Minibinder edits against a peptidase S26 domain

Target, a peptidase S26 domain-containing protein from Alphaproteobacteria: MAEGRAVERTDSKRLSLAQKLAAIAALSALAMGFSALARWSGTHALMINASDSLPNWAFLVESGSFPKRGDYVIFHPGHDRMTAKYFGNNPPPFAKIAVGLPGDVVTRRGADVLVNGQRIASLKPATKRGDPLEEGPLGIVPKGCIFAATPHMDGFDSRYAHIGFVCRDRLVGTGRAIL

Starting binder, 74 residues: MSEEEEFEEVVEEAVEEALKLAKKLKKEYGNAKIGVQIFIEPVPGGYDVIVSAGPVDEEFDYPPPETKKYFRPR

Structure prediction before any mutation:
Amino acid sequence: MAEGRAVERTDSKRLSLAQKLAAIAALSALAMGFSALARWSGTHALMINASDSLPNWAFLVESGSFPKRGDYVIFHPGHDRMTAKYFGNNPPPFAKIAVGLPGDVVTRRGADVLVNGQRIASLKPATKRGDPLEEGPLGIVPKGCIFAATPHMDGFDSRYAHIGFVCRDRLVGTGRAIL
Amino acid sequence: MSEEEEFEEVVEEAVEEALKLAKKLKKEYGNAKIGVQIFIEPVPGGYDVIVSAGPVDEEFDYPPPETKKYFRPR
């Protein structure tokens, strides 16, 4: 099994992660300080992502705003058993893309999920661990809700019932990449 | 002190918490790609802060991320 090789990469990855995180934090704090008046900081949140593979490192989140098509959307994934198993009992907010808006029609063609006839995601029957994945909601996206997804084949988002439509009760806001 | 200086302190504190969590996870998971997320939201009376570290692979192959949530008063 390949799991026994973890030790050989720790020190270099930790230093790179620490340097990357420090740079992102400093630039994000400066951006907030320069662009934010007191009232602006009261209506926005900061999201920092640091990893070796992520293309965007920081988002300014406009709290309470409802997304337009294609916006980054930040939301709480909820309290589903699958979410707790894979993301913990206190899961962090998710960032995805608002690909379906109220009034859009979500349909299915085989394993493909479509929004207004455009393919946006593929369904898997189970995770790699073998846990069943339940198909998400179809039909008209309700008022106050969105269909949130990522273009990745392995996205965990509105394509599955465990997340479903993201409605105002779970919506944190819309994100704008600042790094 | 100004709101900008206070926010900078909140960010610095969150970074320190995230790094502690990442160091712990590097010891536990070693070779996995470890990502960090920090989320800071101003709220009445202070800031809600979420720091998280763990595998960032969306393929569901890794243990759940470790998350610390706390309130930082003004």

The binder's first strand paired with the target's backbone at L46, I48 and A50, while its helix lay against a hydrophobic target helix bearing L21, A25 and M32. A binder loop reached a mixed aromatic and charged patch around target Y86, F87, K128 and F156. All structures were model-generated, and the effects on binding were predicted from them, not measured. Each design was compared with its parent, the best design up to that point.

Binding with I38V, I40R and E59K was predicted to worsen greatly. Binder I38 and I40 had supplied strand pairing, and E59 a salt bridge to target K128, which lysine might repel. The variant could not be placed reliably, leaving the cause uncertain.

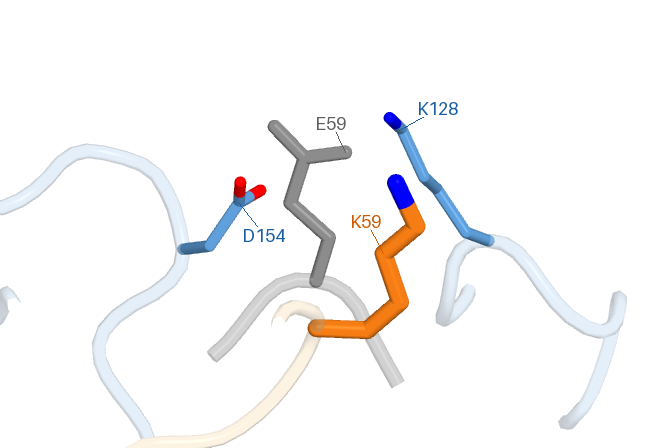
Binder E59K near target K128 and D154, with the old side chain gray, the new one orange and target residues blue. The close-ups each come from a single predicted structure, whose polar contacts are dashed; only those that persist from model to model count as bonds in the text.

Together, I38V, F39A, E59Q and P64G sharply reduced predicted affinity. Binder F39 had rested on target A45, M47, P93 and V172, a surface alanine could hardly cover, and glutamine removed the charge facing target K128. No dependable structure emerged to test either explanation.

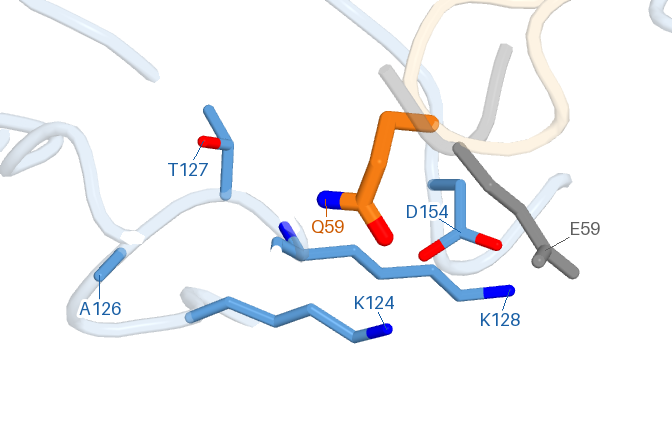
Binder E59Q near target K124, T127, K128 and D154.

With N31D, I40R and D61S, predicted binding went far down. Binder N31 had no lasting contact, but D61 had formed a salt bridge with target K128 that serine could not keep. Arginine may also have disturbed the paired strand, although the binding mode was unresolved.

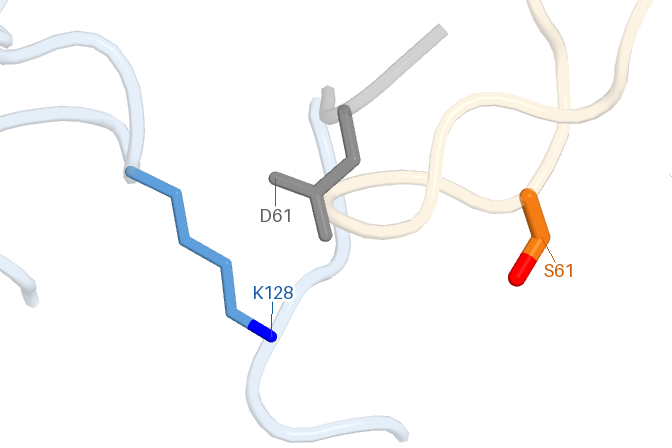
Binder D61S and target K128, with the variant laid onto the parent's pose.

The Q37E, P42E and E58A variant showed much weaker computed binding. Binder P42 and E58 had only grazed the target, whereas Q37 lay against target M47 and hydrogen-bonded to the P93 backbone. Glutamate lacks the amide's hydrogen-bond donor, a possible cause that the uncertain model could not confirm.

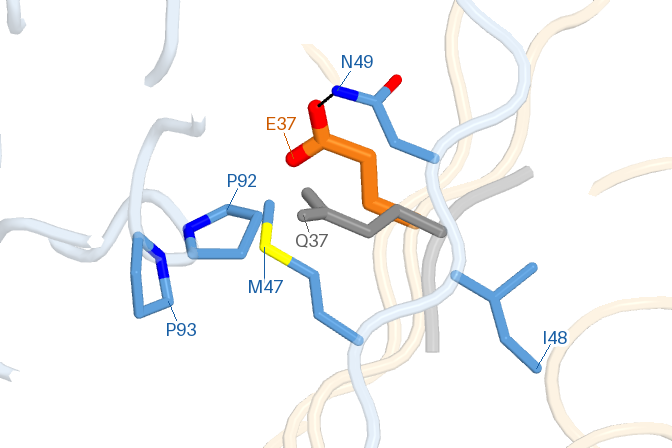
Binder Q37E near target M47, N49 and P93.

For N31V, E58R and K69D, predicted binding was weaker than the parent's. Binder R58 settled against target F87, D69 hydrogen-bonded to target N90, and V31 made no regular contact. The binder also shifted, pulling its V11 off target A25, which perhaps outweighed the new contacts.

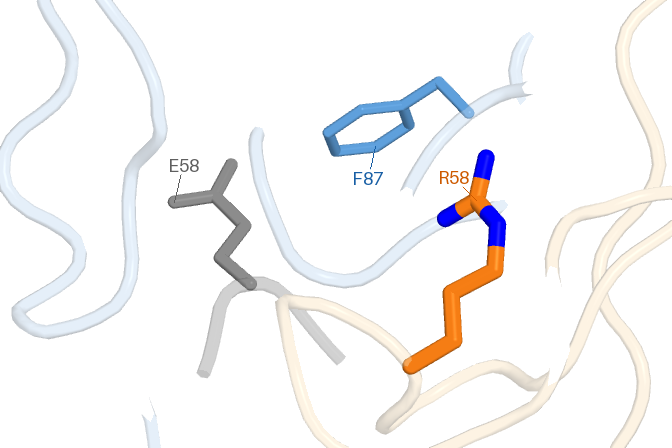
Binder E58R and target F87, with the parent laid onto the new pose.

Binding with N31Y, I38W and I40V was expected to worsen severely. Both binder isoleucines had made backbone bonds to the target strand, at I48 and L46. A bulky tryptophan might obstruct that pairing, but no trustworthy pose was available to show it.

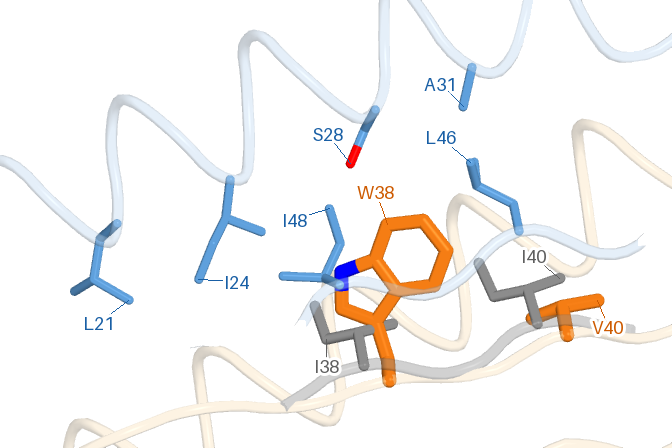
Binder I38W and I40V near target L21, I24, L46 and I48.

V36L, F39Q and I50F made a strongly affinity-reducing combination in the predictions. Binder V36 had touched target L21, while F39 and I50 both met target P93. Making one side chain polar and enlarging the others may have spoiled this hydrophobic fit; the complex could not be modelled with confidence.

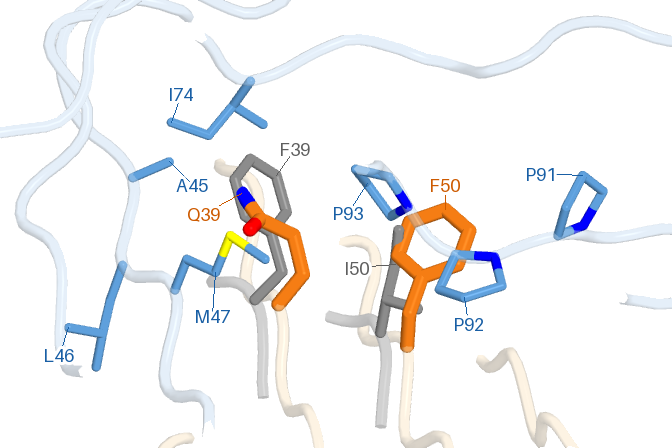
Binder F39Q and I50F near target A45, M47, P92 and P93.

With V36A, E58V, E59D and P65G, predicted binding went up. Binder E59 had paired with target K128 but sat near the like charge of target D154. The shorter D59 instead formed a salt bridge with target R129, nestled against Y86 and T127, and made backbone-mediated bonds with K124 and K128. The binder backbone at V58 and G65 gained hydrogen bonds to target K128 and Y86, respectively, while binder A36 lost target L21 but kept its strand pairing. A better-seated loop probably explained the gain, and all four edits were carried forward.

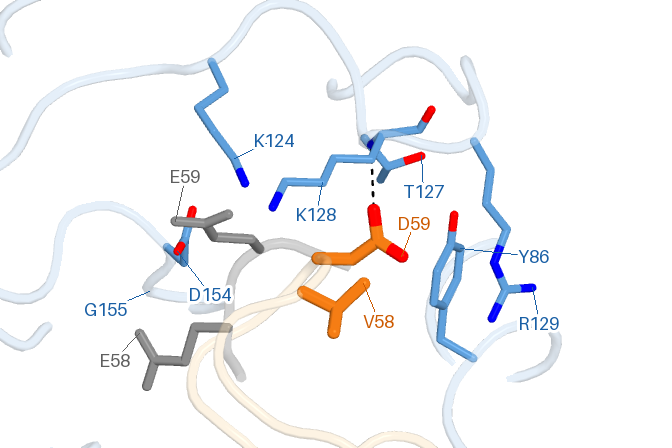
Binder E59D and E58V near target Y86, K128, R129 and D154.

The F7L, A36I and E41M variant showed reduced binding in the models. Binder I36 regained target L21, and M41 kept target A45. However, binder L7 reached only target M32, where phenylalanine had also covered L37 and L46, and binder K33 lost a salt bridge to target D52. Those losses may have dominated.

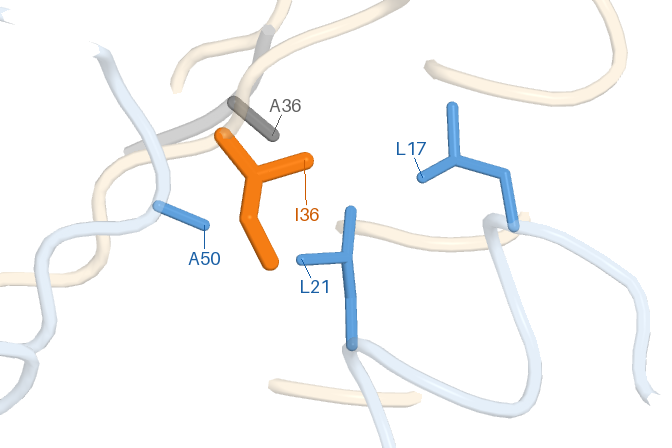
Binder A36I near target L17, L21 and A50.

For L19M, P44K and D59H, computed binding was far weaker than the parent's. Binder H59 lay against target F87, giving up the aspartate's hydrogen bonds and its salt bridge to target R129. The binder moved, and its M19 lacked leucine's hold on the target helix; either loss could have mattered. Binder K44 found no steady partner.

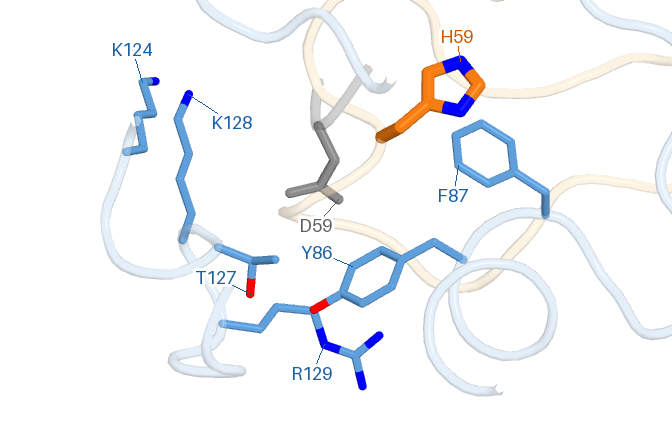
Binder D59H near target Y86, F87, K128 and R129.

Binding with A22Q, S52L and D59E was predicted to worsen markedly. Binder Q22 leaned on target L17 and L52 stayed on target P92, but binder E59 kept only a bond to the target K128 backbone. Since its charge was unchanged, the lost contacts suggested that side-chain length mattered here.

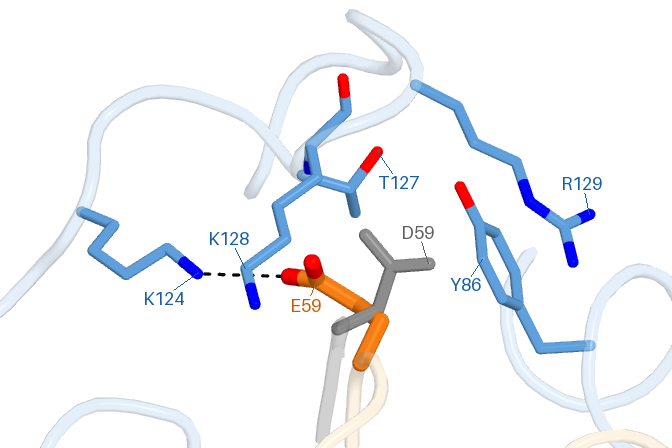
Binder D59E near target Y86, T127, K128 and R129.

Q37N, F60Y and D61I together cut predicted affinity heavily. In the parent, binder F60 sat among target Y86, F87, T127, L133 and F156, and binder D61 now made a salt bridge to target K96 plus several hydrogen bonds. In the shifted variant, binder Y60 merely brushed target F87, while I61 took over some of the phenylalanine's partners and abandoned the polar network. Binder N37 also lost the bond to target P93. The loop's rearrangement seemed the likeliest cause.

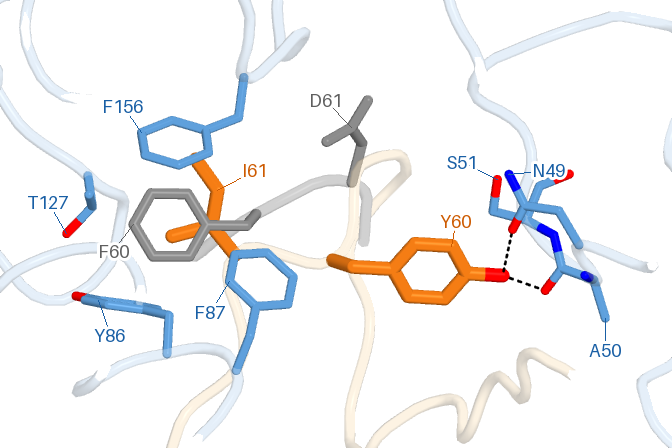
Binder D61I and F60Y near target Y86, F87, T127 and F156, with the parent laid onto the new pose.

With E3D, L19F and D61F, expected binding fell steeply. Binder E3 had touched target A38, and L19 the target helix. Phenylalanine could not replace binder D61's salt bridge to target K96, though without a reliable pose this remained a tentative explanation.

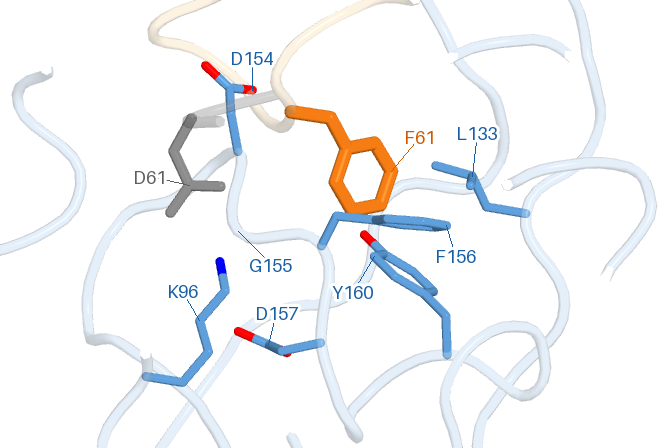
Binder D61F near target K96, D154 and F156, with the variant laid onto the parent's pose.

The L19K, E41Q and Y62P variant showed improved predicted binding. Binder K19 retained only target A18, while Q41 gained a hydrogen bond to target S63. Binder P62 lost tyrosine's bond to target P93 but still met F87 and F94. Nearby, binder D57 gained a backbone bond to target K128, and binder D61 traded some contacts for backbone bonds to target K96 and F156. Proline may have stiffened the loop in a suitable shape. All three edits passed into the new parent.

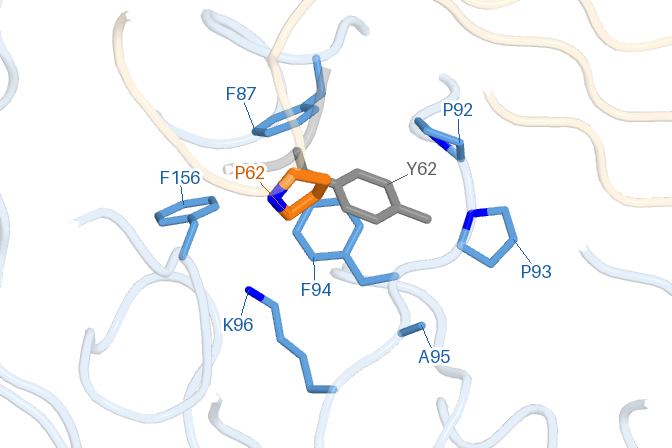
Binder Y62P near target F87, P93, F94 and K96.

For E4R, K26R and Y47L, modelled binding was much weaker than the parent's. Binder residue 4 moved from target G33 to M32, binder Q41 lost its bond to target S63, and the other edited positions remained without stable contacts. These small changes did not explain so large a drop.

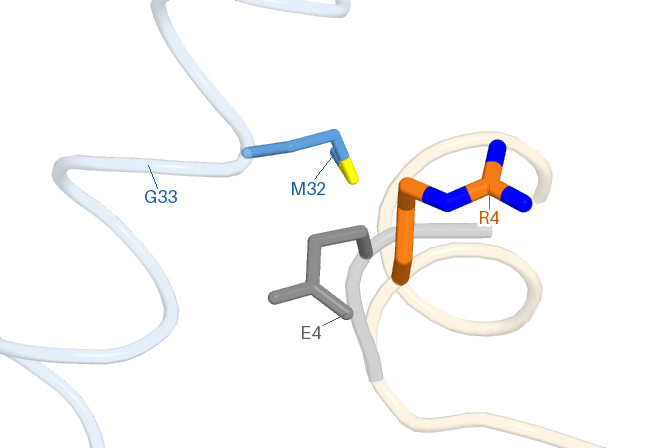
Binder E4R near target M32 and G33.

Binding with Y29K, I50T and P55E was predicted to improve. Binder T50 kept target P92 but released P93, and binder positions 29 and 55 had no consistent target contact before or after. The contacts offered no clear reason for the gain. All three edits were kept.

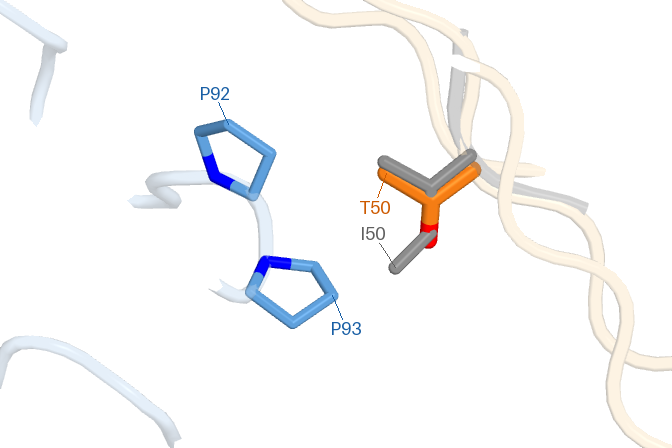
Binder I50T near target P92 and P93.

That design was the best overall, with far better predicted binding than the start and a confidently modelled interface. It carried L19K, Y29K, V36A, E41Q, I50T, P55E, E58V, E59D, Y62P and P65G.

Final binder: MSEEEEFEEVVEEAVEEAKKLAKKLKKEKGNAKIGAQIFIQPVPGGYDVTVSAGEVDVDFDPPPGETKKYFRPR

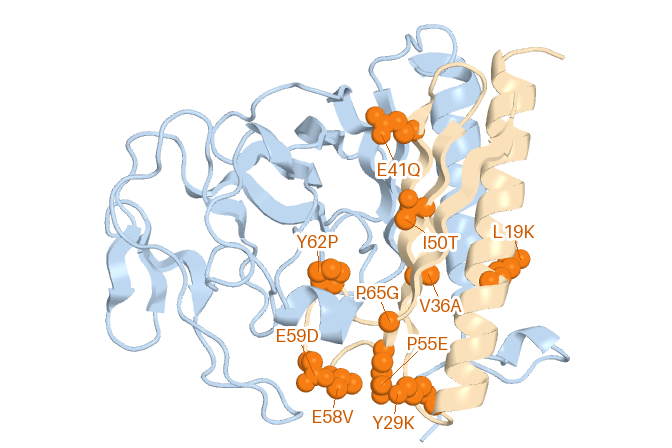
The final complex, with the target pale blue, the binder pale orange and side chains differing from the start as orange spheres.

Because edits always came in groups, preferences at single positions were inferences. The predictions favored a binder strand paired through positions 36, 38 and 40, with a small residue sufficient at 36, glutamine at 37, isoleucines at 38 and 40, and phenylalanine at 39 over target M47 and P93. Hydrophobic binder F7, V11 and V15 covered the target helix. In the binder loop, they favored a short acid at 59 for target R129, phenylalanine at 60 for the aromatic patch, and aspartate at 61 for target K96, accompanied by proline at 62 and glycine at 65. Combinations to avoid, by the same predictions, included those that shrank binder F7 or F39, put tryptophan at 38 or arginine at 40, lengthened D59, or replaced D61 with an uncharged residue.